# A nanobody interface on a DUF4760 protein

The target is a DUF4760 domain-containing protein from Paracoccaceae, and the sequence shown may be one domain of it.

Target: MSDLFSRLGSPEWQWIWAALQTFTLIGGFYFVIRQIRLAQVQNSISHLNFFREIWISPAILRARRSFNAAPVVADGEIRAHEDVMCLFFNDIGIAIRTGQVDKVHVVRFFGFFVEGYWLLMSEQIQRCRDRASDPSIYGSFERLYEIVIQENERYGLGTLTASRLGMFVKEEAALANFYLDAPA

Starting nanobody: QVQLVESGGGSVQAGGSLRLSCAASGSNVSILVTGWYRQAPGKQRELVAAISSYGFTDYADFVKGRFTISRDNAKNTVYLQMNSLKPEDTAVYYCKAEVIDPDDDGETTSYWGQGTQVTVSS

The site is mostly helical. It includes the target's Phe109, Phe112 and Phe113 and a stretch from Arg164 to Ala184 that mixes charged and hydrophobic side chains. Every structure and change in binding described here comes from a computational model, and none has been observed experimentally.

Numbering is sequential along each chain, without antibody-specific conventions. Mutated residues belong to the nanobody and the partners they touch to the target. Each variant is built on, and compared with, the best design so far, called the reference.

## The aromatic patch and the helix beside it

The first variant has isoleucine in place of Val33 (CDR1), which touches Ala174, Leu175 and Phe178, and tryptophan in place of Phe56 (CDR2), which lies against Phe109 and Phe113. By the model it is more likely to bind, and it becomes the reference. Both positions keep their partners, and Trp56 also reaches Leu175. The larger side chains may fill this hydrophobic surface better.

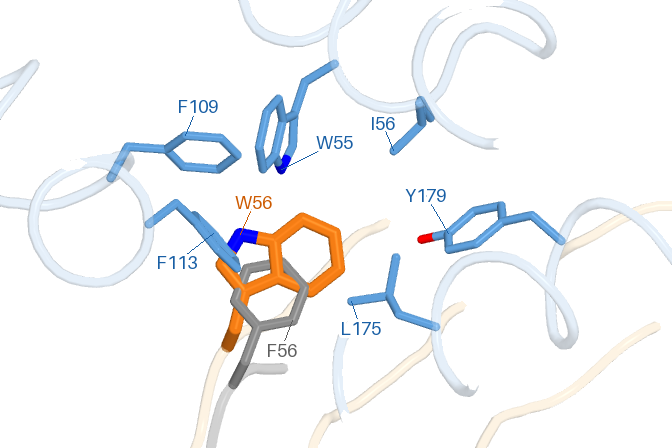
Tryptophan (orange) in place of Phe56 (gray), with target residues including Phe109, Phe113 and Leu175 in blue. The close-ups each come from a single predicted structure, whose polar contacts are dashed; a bond that most other predictions lack is treated as absent in the text.

In CDR3, serine goes in place of both Gly106, whose backbone hydrogen-bonds to Asn68, and Thr108, which touches Ala174 and hydrogen-bonds to Asn177. The predicted likelihood of binding rises, and both mutations are kept. Ser108 preserves its contacts, Ser106 lets go of Asn68, and the nanobody's Asp105 gains a salt bridge to Lys170, perhaps through a favorable shift of the loop.

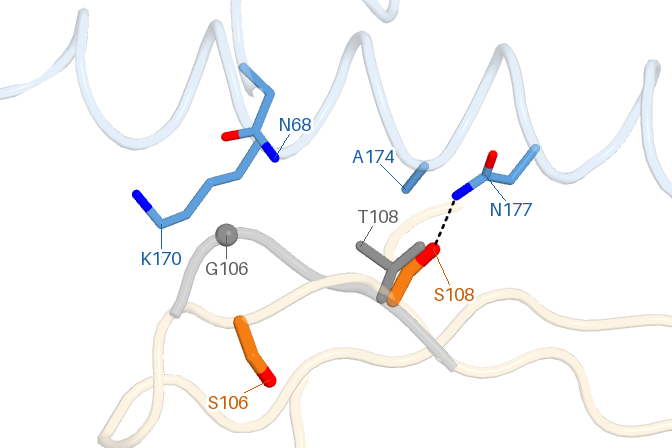
Serines in place of Gly106 and Thr108, with target Asn68, Lys170, Ala174 and Asn177.

Next come serine in place of Tyr54 (CDR2), which rests on Phe112, Phe113 and Glu171, and arginine in place of Glu98 (CDR3), which lies against Ala174, Asn177 and Phe178. The model finds this variant far less likely to bind. Ser54 hydrogen-bonds to Glu171 and Arg98 pairs with Asp181, but they lose Phe113 and Phe178 respectively. The polar gains apparently cannot repay the lost packing.

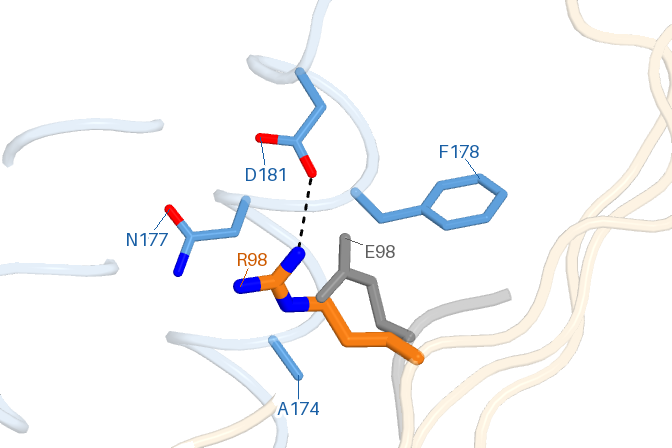
Arginine in place of Glu98, with target Ala174, Asn177, Phe178 and Asp181.

Arginine in place of Glu98 is then combined with tyrosine in place of Ser30, a CDR1 residue with no steady partner. Predicted binding becomes less likely. Tyr30 reaches Met167 and Glu171, and Arg98 bridges to Asp181 while retaining its packing. However, the nanobody's Tyr37 loses its hydrogen bond to the Phe178 backbone and Trp56 leaves Phe109, so the cost may lie elsewhere in the interface.

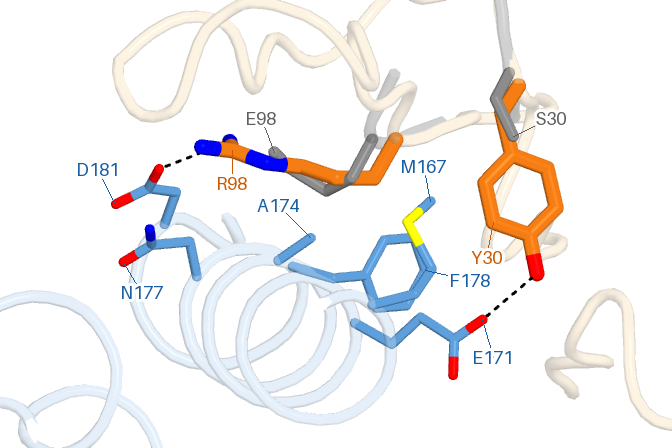
Arginine in place of Glu98 and tyrosine in place of Ser30, with target Met167, Glu171, Phe178 and Asp181.

## From Phe178 to Glu171

Another variant has leucine in place of Ile33, which touches Leu175 and Phe178, and valine in place of Lys96 (CDR3), which packs against Phe178 and hydrogen-bonds to its backbone. It is far less likely to bind, by the model. No reliable pose emerges to explain why, although valine's side chain cannot supply that hydrogen bond.

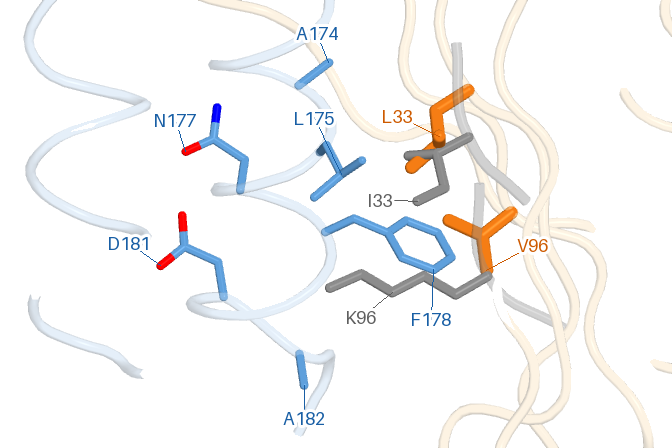
Leucine in place of Ile33 and valine in place of Lys96, with target Leu175 and Phe178.

Tyrosine in place of the unengaged Ser30 is paired with serine in place of Tyr54, the ring against Phe112, Phe113 and Glu171. The modelled chance of binding falls sharply. Tyr30 touches Met167, while Ser54 retains only Phe112, which suggests that the new ring cannot substitute for the old.

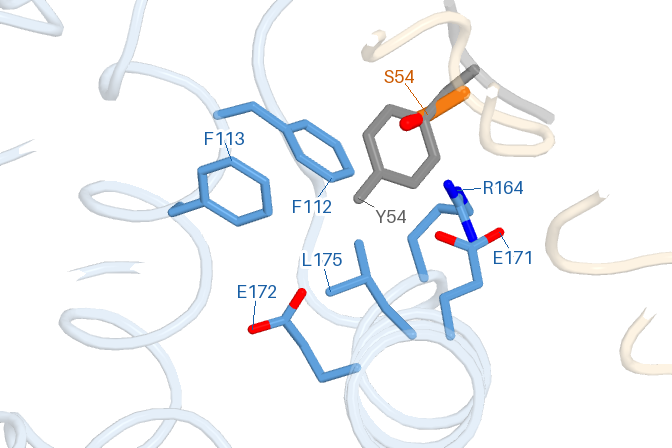
Serine in place of Tyr54, with target Phe112, Phe113 and Glu171.

Arginine in place of Glu98, beside Ala174, Asn177 and Phe178, now accompanies threonine in place of Asp105, the salt-bridge partner of Lys170. The model rates binding far less likely. Arg98 again pairs with Asp181, but Thr105 only grazes Lys170, and the nanobody's Ser108 and Tyr37 lose their hydrogen bonds. The new charge pair may come at the expense of the loop's fit.

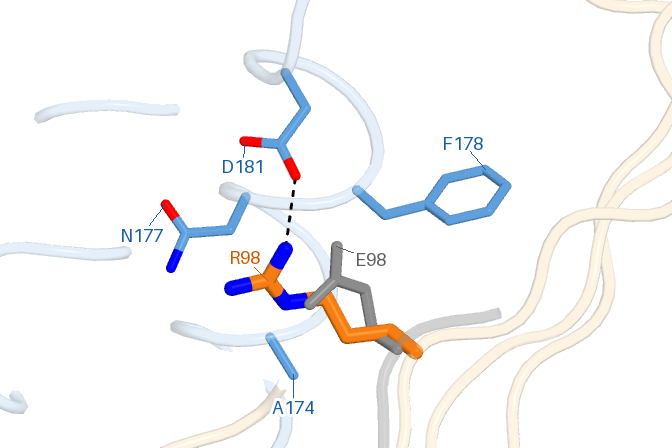
Arginine in place of Glu98, with target Asn177, Phe178 and Asp181.

Within CDR2, serine in place of Tyr54, on Phe112, Phe113 and Glu171, joins asparagine in place of Asp58, which hydrogen-bonds to Tyr179. This variant, too, is predicted to be far less likely to bind. Asn58 keeps the hydrogen bond whereas Ser54 scarcely reaches Phe112, making the missing ring the likelier cause.

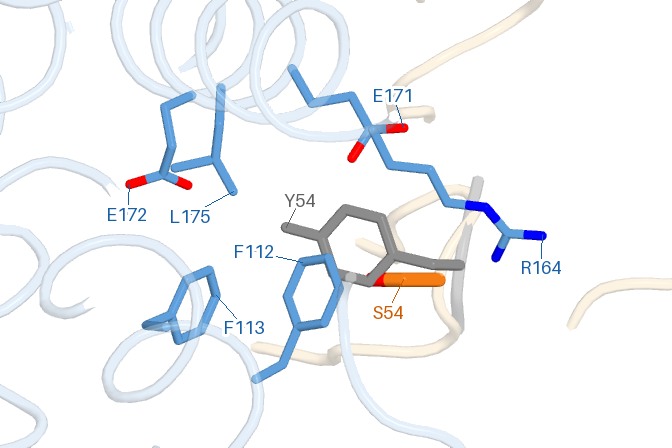
Serine in place of Tyr54, with target Phe112, Phe113 and Glu171.

Also in CDR2, serine goes in place of both Ala50, which touches Phe178, and Trp56, which covers Phe109, Phe113 and Leu175. Binding is less likely, by the model. Ser50 adds a hydrogen bond to Tyr179, but Ser56 has no lasting contact, probably leaving the hydrophobic patch uncovered.

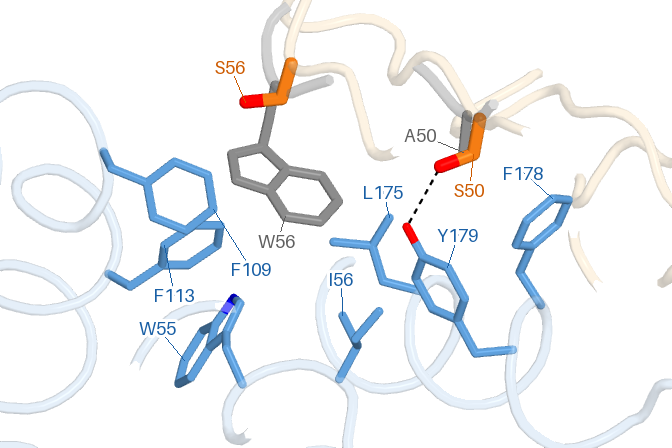
Serines in place of Ala50 and Trp56, with target Phe109, Phe113, Phe178 and Tyr179.

The next variant has methionine in place of Lys96, bonded to the Phe178 backbone, and tyrosine in place of Glu98, beside Ala174, Asn177 and Phe178. Its computed likelihood of binding is much lower. The model settles on no dependable pose, so contacts cannot show which mutation is responsible.

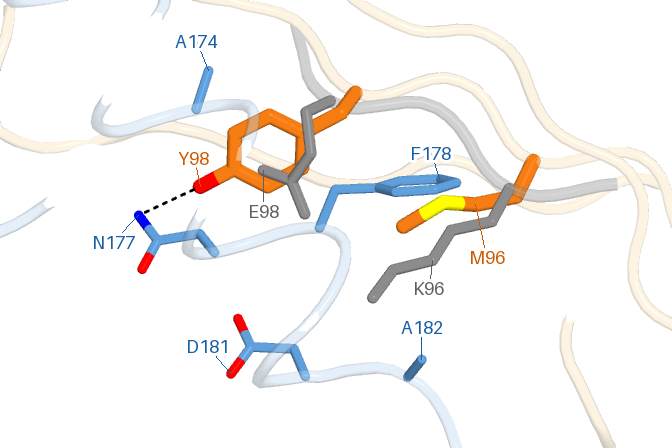
Methionine in place of Lys96 and tyrosine in place of Glu98, with target Asn177, Phe178 and Asp181.

## CDR1 and the neighboring loops

Tyrosine in place of Ser30, which lacks a steady partner, is combined with alanine in place of Leu32, which lies on Glu171 and Ala174. The model makes this variant more likely to bind, and it becomes the reference. Tyr30 packs against Met167 and Glu171 and hydrogen-bonds to the latter, Ala32 makes only glancing contact, and the backbone of the nanobody's Pro102 bonds to Lys170. Since Tyr30 also appears in losing variants, its value may depend on the accompanying mutation.

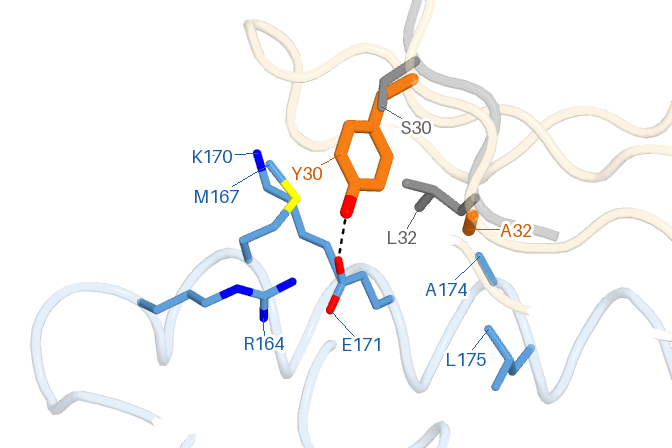
Tyrosine in place of Ser30 and alanine in place of Leu32, with target Met167, Glu171 and Ala174.

Glycine then goes in place of Ile33, on Leu175 and Phe178, and asparagine in place of Asp101 (CDR3), which grazes Lys170. The predicted chance of binding drops. Asn101 remains marginal, and Gly33 hardly reaches either former partner, pointing to lost hydrophobic packing.

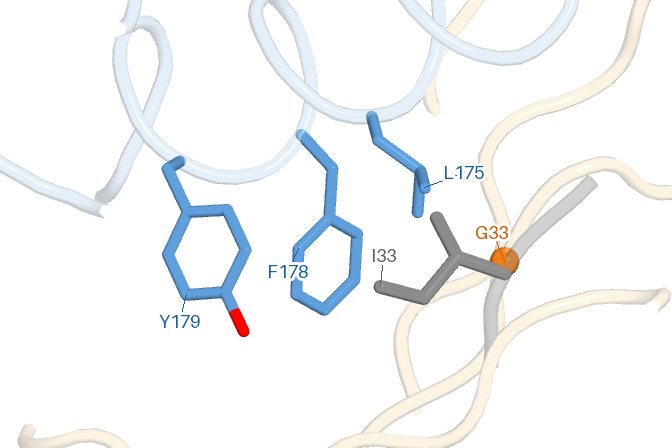
Glycine in place of Ile33, with target Leu175, Phe178 and Tyr179.

Isoleucine in place of Trp56, now touching the target's Trp55, Phe109, Phe113 and Tyr179, comes with valine in place of Lys96, bonded to the Phe178 backbone. By the model, binding is far less likely. Ile56 retains only the phenylalanines, and Val96 touches Phe178 without the hydrogen bond. Either loss could matter.

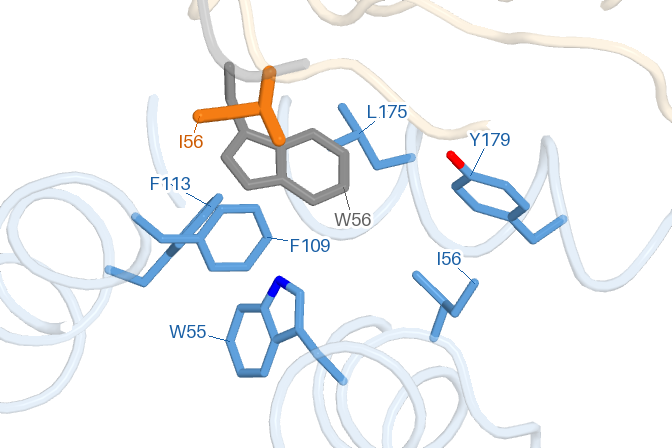
Isoleucine in place of Trp56, with target Trp55, Phe109, Phe113 and Tyr179.

## Rings and polar partners across the site

One variant carries phenylalanine in place of Tyr54, on Phe112, Phe113 and Glu171, and tryptophan in place of Asp105, paired with Lys170. It is about as likely to bind as the reference, by the model, and is not adopted. Phe54 keeps both aromatic partners and trades Glu171 for Leu175, while Trp105 packs against Lys170. Neither the hydroxyl nor the salt bridge appears essential, though the mutations could offset each other.

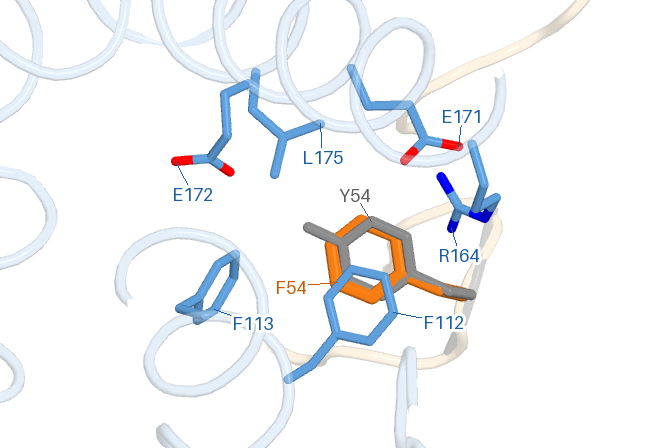
Phenylalanine in place of Tyr54, with target Phe112, Phe113, Glu171 and Leu175.

Isoleucine in place of Asp58, bonded to Tyr179, is paired with valine in place of Lys96, bonded to the Phe178 backbone. Modelled binding becomes far less likely. Ile58 touches the target's Ile56 and Tyr179, and Val96 stays against Phe178, but both hydrogen bonds disappear. Packing alone seems insufficient here.

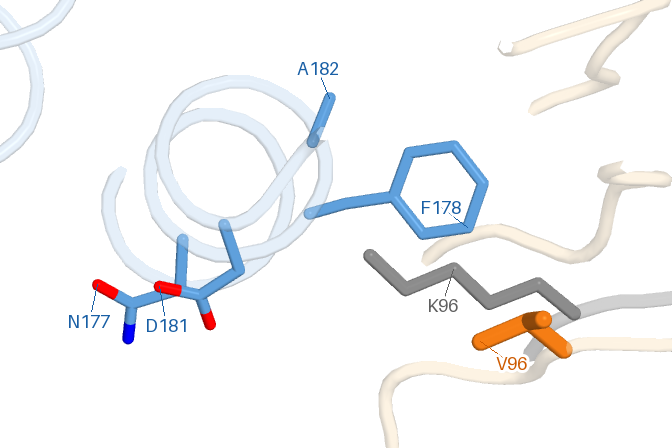
Valine in place of Lys96, with target Asn177, Phe178 and Asp181.

Aspartate in place of Tyr54, on Phe112, Phe113 and Glu171, comes with glutamine in place of Ser108, which touches Ala174 and bonds to Asn177. The model judges binding much less likely. Asp54 keeps only Phe112, and Gln108 has no steady partner. A carboxylate probably suits neither the phenylalanines nor nearby Glu171, and glutamine may be too long for its position.

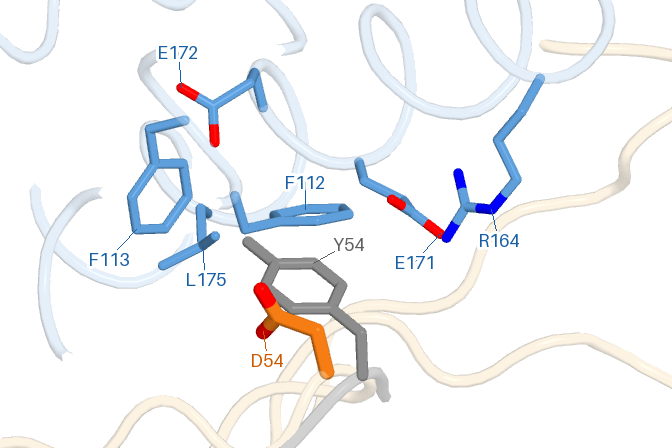
Aspartate in place of Tyr54, with target Phe112, Phe113 and Glu171.

Valine goes in place of Ala32, which brushes Ala174 and Leu175, and glutamine in place of Asp104 (CDR3), which grazes Lys170. The predicted likelihood of binding is essentially unchanged, and the reference stands. Val32 packs against Glu171 and Ala174 and Gln104 stays peripheral, but the nanobody's Ile100, Pro102 and Asp105 lose their hold on Lys170. Gains and losses may cancel.

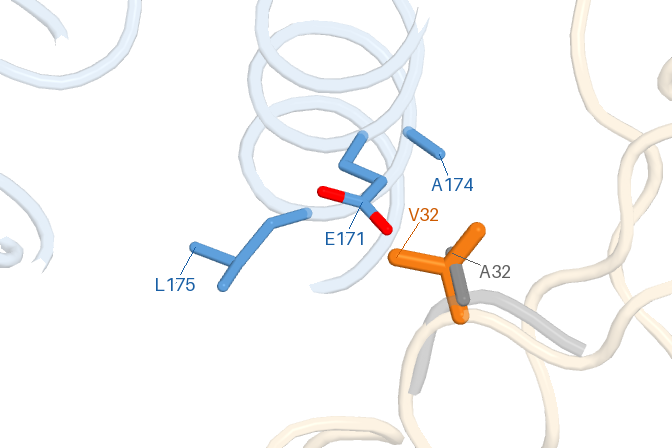
Valine in place of Ala32, with target Glu171, Ala174 and Leu175.

## What the target wants

The best design carries Tyr30, Ala32, Ile33, Trp56, Ser106 and Ser108. By the model, it is far more likely to bind than the starting nanobody, and its predicted interface is confident.

Best design: QVQLVESGGGSVQAGGSLRLSCAASGSNVYIAITGWYRQAPGKQRELVAAISSYGWTDYADFVKGRFTISRDNAKNTVYLQMNSLKPEDTAVYYCKAEVIDPDDDSESTSYWGQGTQVTVSS

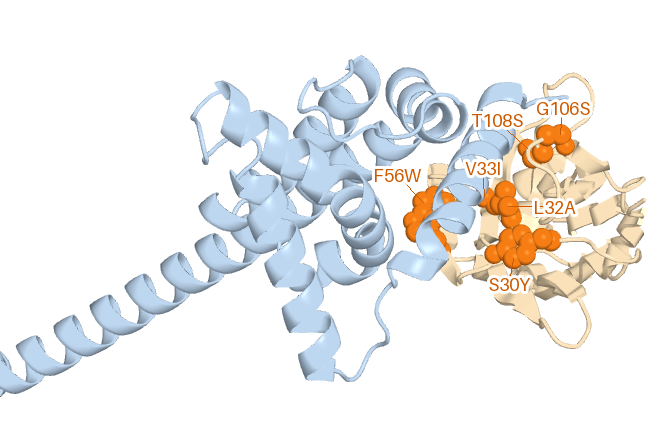
The final complex, with the target pale blue, the nanobody pale orange and side chains that differ from the start as orange spheres.

Because mutations come in pairs, conclusions about single positions are inferences. The predictions favor aromatic cover for the target's Phe109, Phe112 and Phe113, with tyrosine or phenylalanine at nanobody position 54 and tryptophan at 56. They favor isoleucine at 33 against Leu175 and Phe178, and tyrosine at 30, with a small residue at 32, to reach Met167 and Glu171. The nanobody's Tyr37, Leu47 and Ala50 complete the packing around Phe178.

Among polar contacts, the predictions favor lysine at 96 for the Phe178 backbone, a hydrogen-bonding residue at 58 for Tyr179, and serine at 108 for Asn177. Positions 104 and 105 appear more tolerant. The predictions disfavor small or acidic residues at 54, shrinking 33 or 56, hydrophobic replacements for Lys96, and arginine in place of Glu98, despite its salt bridge to the target's Asp181.